Scientist: The surface our binder covers is a helical stretch and several neighbouring loops on the high-potential iron-sulfur protein from Betaproteobacteria. The binder is a nanobody, with residues numbered sequentially along the chain rather than by an antibody scheme.

The target sequence is: MQTSRRQFMIVAASLASSAALLSKESQAAEMLSESDPTAQTLGYKENATKVDKAKFPKYQAGEACDNCSLYQGKAGAANGPCPIYAGKLVAAKGWCNAYVKKA

The starting nanobody is: QVQLVETGGGLVQAGGSLRLSCVASGGDVEIVEMGWFRQAPGKERDFVAGIILNVDVAYYQDSVKGRFTISRDNAKNTVYLQMNSLKPEDTAVYYCKAVFLSRDSDRRVGEVWGRGTLVTVSS

Predicted starting complex, target first:
């Protein structure tokens, strides 16, 4: 229910069985936590101005998810999906070390 | 279209090692990230390791840190997963995933999955 996966109907579901679908039901996409292990490795912050520049010297002021080529959020939205984090929502004004400037 | 082909799966005894390969081909795209996920029977597909190609940064699920290493081939769109000290709980189908940008003026982002390669670790 997220990526053209077939079925998904149900989801319906039963309780414990539905646990196997934690990667995603779908409906509302999950917000990426700054405590997520991948987020920590890539230095993700929900507010780009809080990025640890000593650990992530690539960061430059003005860079944010909403001007990143990988970001899939709509213009003006507070957050949107990012494929680096399996479609979890990242803050539009956040940043991580996977940042790719829009051309 | 971009296609991913995984190889290197097989049967190995606990404590052993395997090396998986994922070759990306086709499509007029720039691949930005490649990674590995795995799915054990009856479970959801879980992240294992990924590498951001333009900054050459690897990252791992905690349960595989120190045992698994993701790497890339400089000359090709190929990534490897070196799996050492394998345990029965590492038994799963391993899927390669790539995140890419199209080379047209729209620079559209997309993702693609491979078909998977089975790794079985016997005790």
């Amino acid at each position: 229910m997220q990526t053209s996966r077939r079925q998904f109907m149900i989801v319906a579901a039963s309780l414990a069985s539905s646990a196997a679908l934690l990667s995603k039901e779908s409906q509302a996409a999950e917000m990426l936590s700054e405590s997520d292990p991948t987020a920590q490795t890539l230095g993700y912050k929900e507010n780009a101005t809080k990025v640890d520049k000593a650990k992530f010297p690539k960061y430059q002021a003005g860079e944010a998810c909403d001007n990143c080529s990988l970001y899939q959020g709509k213009a003006g939205a507070a957050n949107g999906p990012c494929p680096i984090y399996a479609g979890k929502l990242v803050a539009a004004k956040g940043w991580c070390n996977a940042y790719v400037k829009k051309a | 279209q971009v296609q991913l082909v995984e190889t290197g799966g097989g049967l190995v005894q606990a404590g052993g090692s395997l090396r998986l390969s994922c070759v990306a081909s086709g499509g007029d795209v720039e691949i930005v990230e490649m990674g590995w996920f795995r799915q054990a029977p009856g479970k959801e597909r879980d992240f294992v390791a990924g590498i951001i190609l333009n900054v050459d940064v690897a990252y791992y699920q905690d349960s595989v840190k120190g045992r698994f290493t993701i790497s890339r081939d400089n000359a090709k769109n190929t990534v490897y997963l070196q799996m050492n000290s394998l345990k029965p709980e590492d038994t799963a189908v391993y899927y390669c995933k790539a995140v890419f940008l199209s080379r047209d003026s729209d620079r559209r982002v997309g993702e693609v999955w491979g078909r998977g390669t089975l790794v079985t670790v016997s005790s």

Colleague: Every structure and binding effect here, however plausible, is computed rather than measured. Each mutant is compared with the parent sequence, meaning the best design so far.

Scientist: Take Val57Ala/Val99Ala. In CDR2, Val57 grazes target Leu42 and Asn97, while Val99 in CDR3 rests on target Pro83. Does the pair improve binding, or is it a liability?

Colleague: It's a predicted liability, and the mutant has no reliable placement. Both replacements remove nonpolar bulk, but their effects can't be separated.

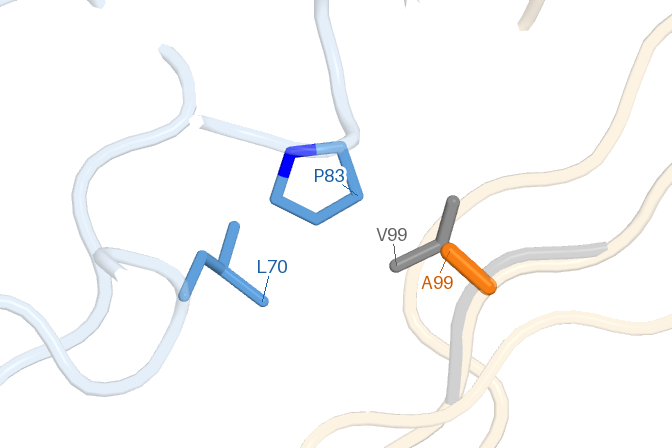
Val99Ala near target Leu70 and Pro83, with the old side chain gray, the new one orange and target residues blue. Each close-up shows one of several predicted models, with close polar atoms joined by dashes; the text goes by what most predictions agree on, which may be fewer bonds.

Scientist: Glu33 in CDR1 lies against target Ile84. True or false: Glu33Asp changes binding very little.

Colleague: False; predicted binding improves greatly, and this becomes the parent sequence. Asp33 still meets Ile84, but the pose shifts and binder Glu111 gains contact with target Pro83. A side chain one carbon shorter may let the surfaces settle together better.

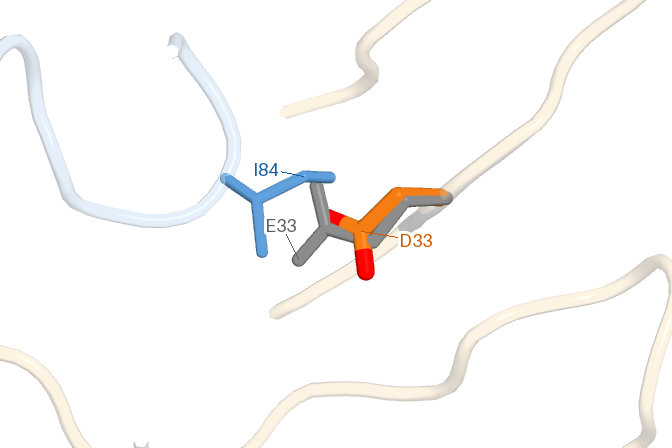
Glu33Asp beside target Ile84.

Scientist: Val109 in CDR3 sits against target Leu70 and Gln72. Is Val109Ile deleterious?

Colleague: Yes, severely so in the prediction, which yields no dependable pose. There may be no room for the extra carbon in this arrangement.

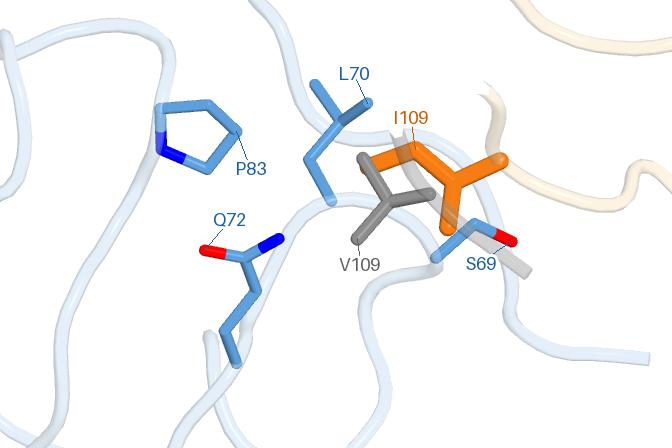
Val109Ile with target Ser69, Leu70, Gln72 and Pro83.

Scientist: In CDR1, Asp28 has no consistent target contact, and Asp33 touches target Ile84. How does predicted affinity change with Asp28Asn/Asp33Glu?

Colleague: It falls sharply. Asn28 makes no consistent contact either, and Glu33 still touches Ile84. Undoing the earlier gain at 33 is the likely cause, though Asn28 could contribute.

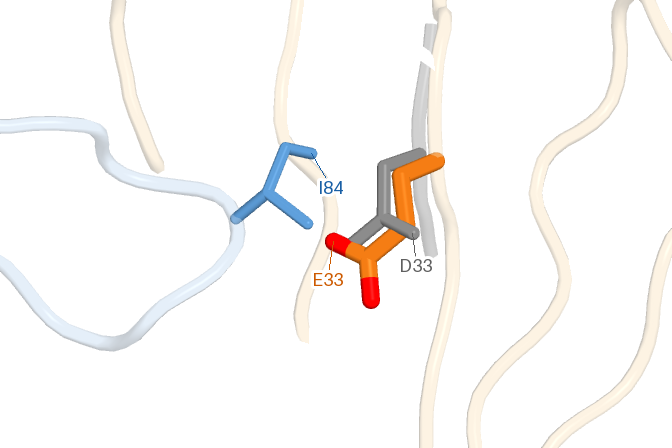
Asp33Glu next to target Ile84.

Scientist: Lys97 in CDR3 hydrogen-bonds to the backbone of target Pro83. Is the Lys97Pro mutant likely to gain or lose affinity?

Colleague: It is expected to lose a great deal, and no credible pose emerges. Proline can't donate that hydrogen bond and may also distort the base of the loop.

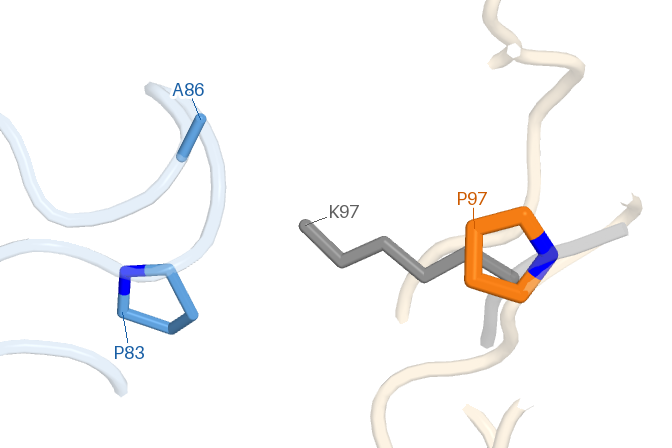
Lys97Pro near target Pro83 and Ala86.

Scientist: Asn54 in CDR2 brushes target Lys58, Tyr99 and Val100. Does Asn54Val help or hurt?

Colleague: It hurts predicted binding. The pose shifts, and Val54 keeps only a glancing contact with Lys58. A short, branched side chain may be unable to reach the other two.

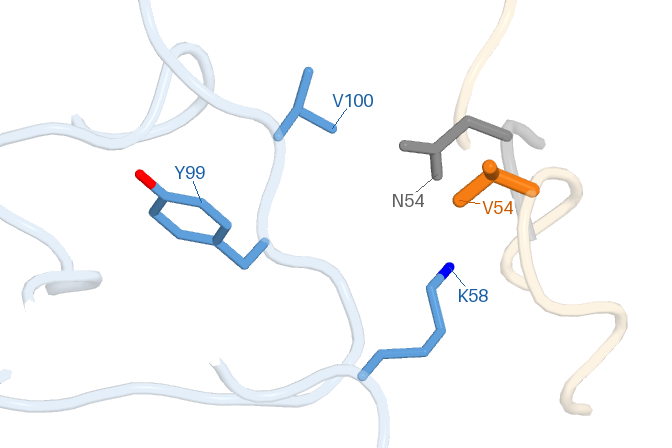
Asn54Val with target Lys58, Tyr99 and Val100.

Scientist: Asp33 meets target Ile84, and Leu101 in CDR3 covers target Ser69 and Leu70. True or false: Asp33Arg/Leu101Gly makes little difference.

Colleague: False; predicted binding deteriorates badly, with no trustworthy pose. Arginine adds length and reverses the charge, while glycine removes a hydrophobic side chain. Either could be responsible.

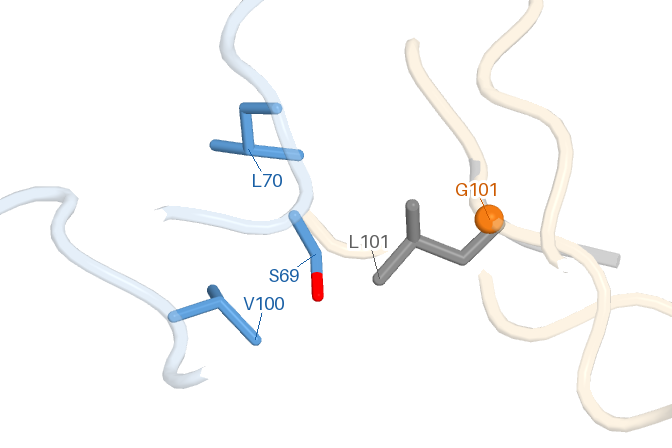
Leu101Gly beside target Ser69, Leu70 and Val100.

Scientist: Tyr59 in CDR2 lies on Thr38 and Thr41 of the target helix. Is Tyr59Trp deleterious?

Colleague: Yes, it is predicted to be highly deleterious, and the binder can't be placed with confidence. The double ring is probably too bulky to sit against the helix.

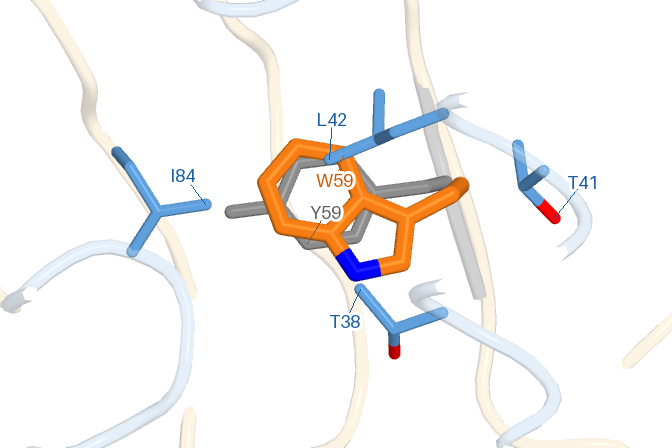
Tyr59Trp with target Thr38, Thr41, Leu42 and Ile84.

Scientist: Glu111 in CDR3 leans on target Pro83. Describe the change in predicted affinity from Glu111Val.

Colleague: It rises substantially, giving a new parent sequence. Val111 only skims Pro83, so added contact doesn't explain it. Removing a negative charge beside a nonpolar ring might help, as might valine's preference for an extended backbone.

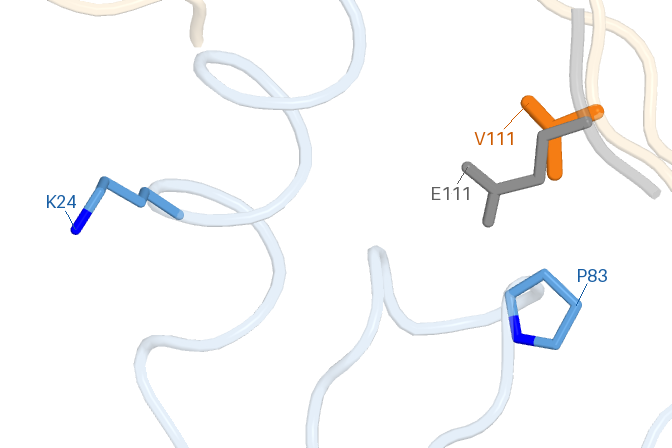
Glu111Val with target Lys24 and Pro83.

Scientist: Asn54 lightly touches target Lys58, Tyr99 and Val100, and its neighbour Val55 rests on Lys58. Is Asn54Phe/Val55Ile likely to gain or lose affinity?

Colleague: It is expected to gain, and both replacements enter the parent sequence. Phe54 lies on target Ala98 and Val100, while Ile55 keeps Lys58 and adds target Asn97. The larger hydrophobic side chains plausibly cover more of these loops, though this mutant alone can't divide the credit.

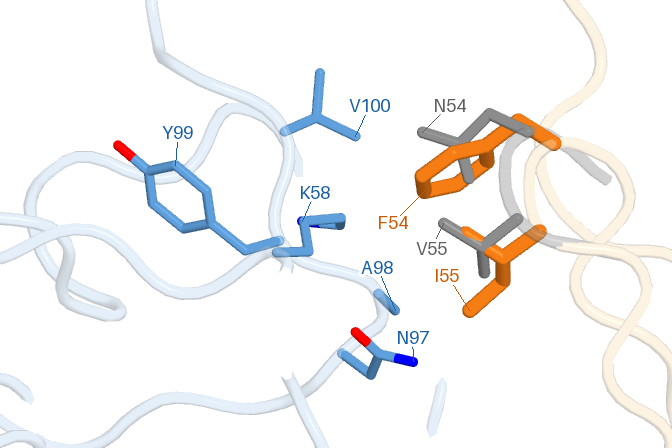
Asn54Phe/Val55Ile with target Lys58, Asn97, Ala98, Tyr99 and Val100.

Scientist: Ile55 now contacts target Lys58 and Asn97. Is Ile55Val an improvement or a liability?

Colleague: A liability, by the prediction. Val55 holds Lys58 but loses Asn97, suggesting that isoleucine's extra carbon contributes in its own right when Phe54 is present.

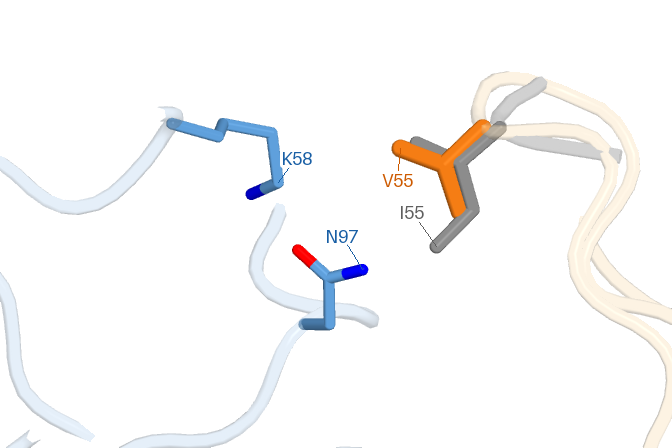
Ile55Val beside target Lys58 and Asn97.

Scientist: Arg107 in CDR3 rests against Ala103, the target's last residue. True or false: Arg107Asp leaves binding much the same.

Colleague: False; computed binding weakens greatly. Asp107 merely grazes target Ser69 and Ala103. It lacks arginine's reach, and its negative charge may be unwelcome near the chain's terminal carboxylate.

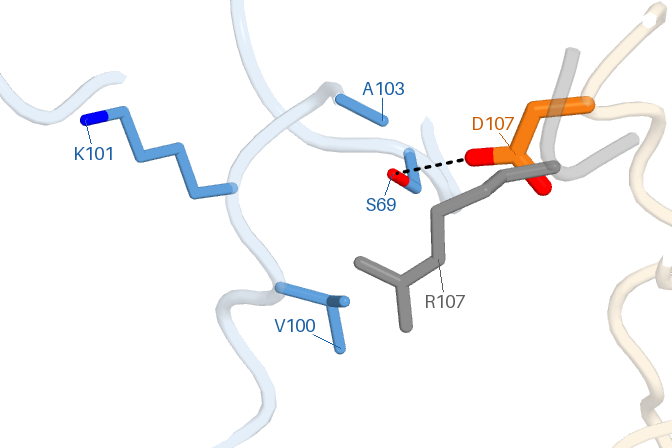
Arg107Asp with target Ser69, Val100, Lys101 and Ala103.

Scientist: Back to Tyr59, on target Thr38 and Thr41. Is Tyr59Gln harmful?

Colleague: Yes, the predicted harm is large. Gln59 touches and hydrogen-bonds to Thr38, but leaves Thr41, and the pose shifts. Binder Ile52, Ile55 and Asp62 lose their contacts with target Ala98, Lys58 and Pro37, respectively. A new hydrogen bond apparently can't replace the ring's broad support.

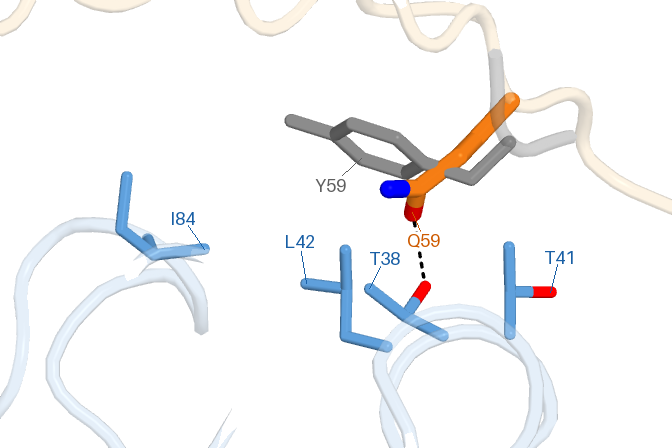
Tyr59Gln with target Thr38, Thr41, Leu42 and Ile84.

Scientist: Ile55 meets target Lys58 and Asn97, and Ala58 in CDR2 just reaches target Thr41. What does Ile55Pro/Ala58Gln do to predicted affinity?

Colleague: It falls steeply, although both positions keep their partners. In a shifted pose, the Phe54 backbone hydrogen-bonds to target Lys58, and binder Val57 and Tyr59 settle on target Leu42. But Phe54 leaves target Ala98 and Val100, and binder Ile52 leaves target Ile84. Proline may reshape the loop at the expense of hydrophobic contact, though Gln58 can't be excluded.

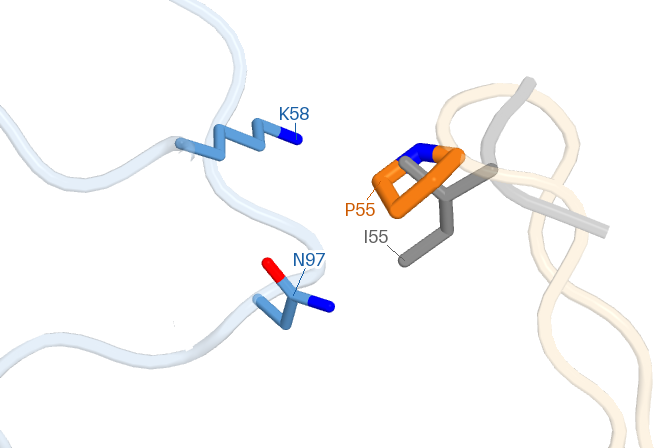
Ile55Pro near target Lys58 and Asn97.

Scientist: With Tyr59 on target Thr38 and Thr41, and Val109 on target Leu70 and Gln72, would Tyr59Phe/Val109Ile gain or lose affinity?

Colleague: It is predicted to lose heavily, in a different pose. Phe59 keeps both threonines, while Ile109 leaves Leu70 and contacts target Gln72, Pro83, Ala86 and Gly87. Val109Ile fared poorly alone, so this says little about the tyrosine's hydroxyl.

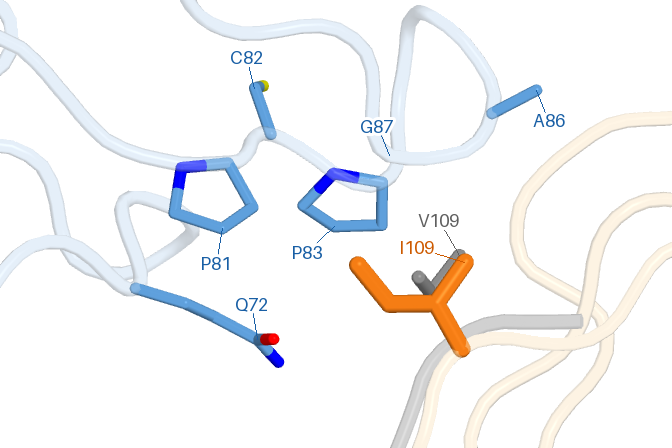
Val109Ile with target Gln72, Pro81, Cys82, Pro83, Ala86 and Gly87.

Scientist: At that same Tyr59, over the target's two threonines, does Tyr59Met improve binding or impair it?

Colleague: It impairs predicted binding. Met59 keeps both and adds target Leu42, but binder Ile55 loses target Lys58 and binder Asp62 loses target Pro37. A flexible chain may brace the interface less well than a flat ring.

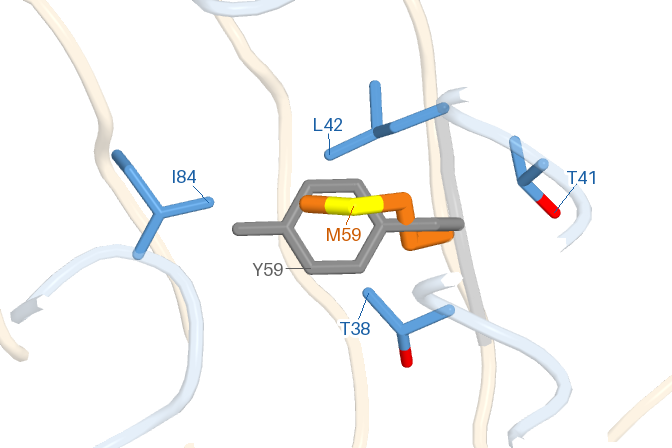
Tyr59Met with target Thr38, Thr41, Leu42 and Ile84.

Scientist: Val32 in CDR1 touches target Leu70. True or false: Val32Gln has little effect.

Colleague: False; modelled binding deteriorates markedly, and no convincing pose is found. A longer, polar side chain is probably a poor partner for leucine.

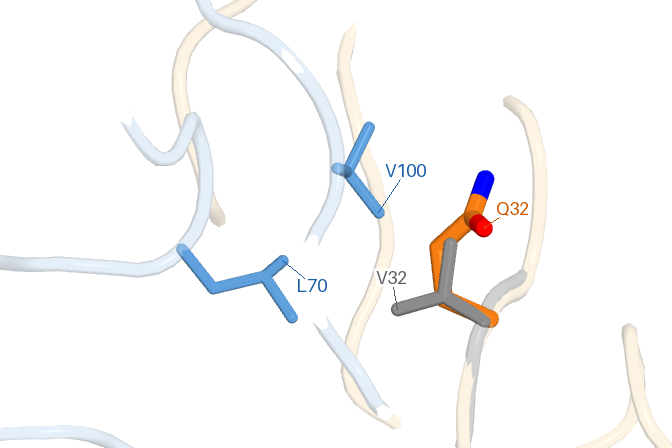
Val32Gln near target Leu70 and Val100.

Scientist: Ile52 in CDR2 nestles against target Leu42, Ile84 and Ala98, while Asp106 in CDR3 brushes target Ala103. Is Ile52Leu/Asp106Gln deleterious?

Colleague: Yes, strongly, according to the prediction. Leu52 keeps Leu42 and Ala98 but loses Ile84, and Gln106 has no lasting contact. Moving the branch point at 52 may spoil the fit, but neither replacement is isolated.

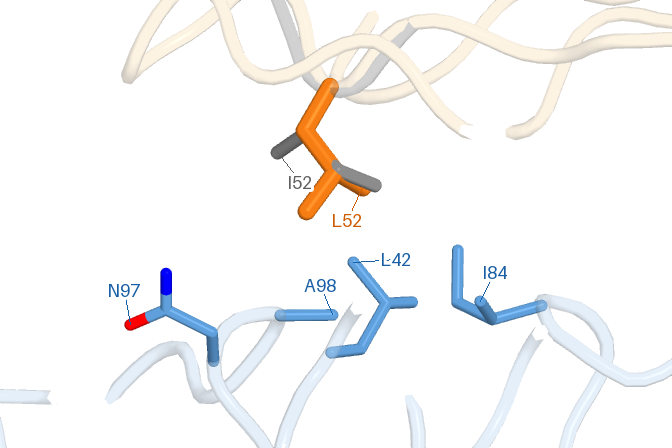
Ile52Leu with target Leu42, Ile84, Asn97 and Ala98.

Scientist: Consider Lys97 again, with its hydrogen bond to the target's Pro83 backbone. How does predicted affinity respond to Lys97Phe?

Colleague: It drops sharply, leaving no reliable pose. Like proline, phenylalanine has no side-chain donor, which suggests that the hydrogen bond matters.

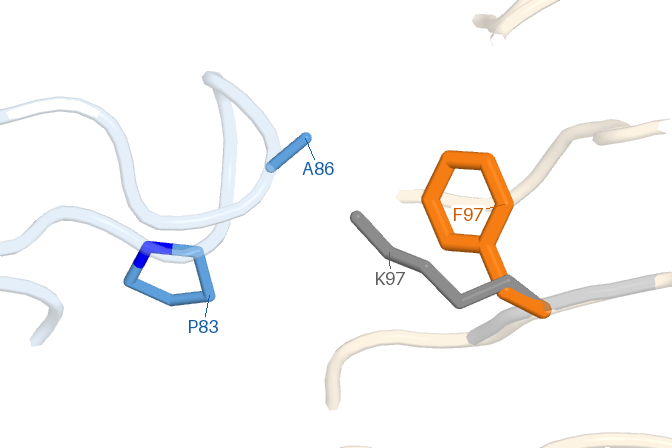
Lys97Phe near target Pro83 and Ala86.

Scientist: Which design is best overall, then?

Colleague: The one carrying Glu33Asp/Asn54Phe/Val55Ile/Glu111Val. It is predicted to bind far better than the starting nanobody, and its interface is modelled with confidence.

Its sequence is: QVQLVETGGGLVQAGGSLRLSCVASGGDVEIVDMGWFRQAPGKERDFVAGIILFIDVAYYQDSVKGRFTISRDNAKNTVYLQMNSLKPEDTAVYYCKAVFLSRDSDRRVGVVWGRGTLVTVSS

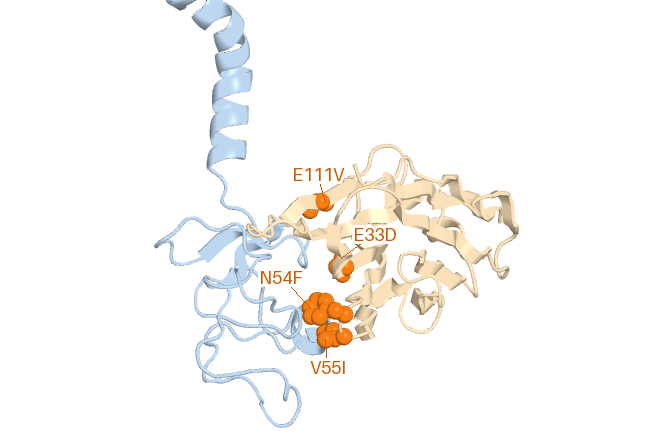
The whole final complex, with the target pale blue, the binder pale orange and side chains that differ from the start as orange spheres.

Scientist: What does this target want from a binder?

Colleague: The predictions favor closely fitted, mostly nonpolar contacts. In CDR2, that means Tyr59 on the target's helical threonines, Ile52 among target Leu42, Ile84 and Ala98, Phe54 over target Ala98 and Val100, and Ile55 reaching target Lys58 and Asn97. Binder Val32, Leu101 and Val109 gather around target Leu70, and binder Val99 rests on target Pro83. The support for Ile52, Phe54, Val99 and Leu101 comes from paired replacements, so it is less direct.

Among the binder's charged residues, they favor a short Asp33 beside target Ile84, Lys97 donating to the target's Pro83 backbone, and a long Arg107 at the target's end. At 111, valine is preferred to glutamate.

They disfavor extra bulk at binder positions 59 and 109, a flexible substitute for the ring at 59, glutamine at 32, aspartate at 107, and loss of the donor at 97. A new contact seems to be a poor trade when it displaces the hydrophobic contacts already in place.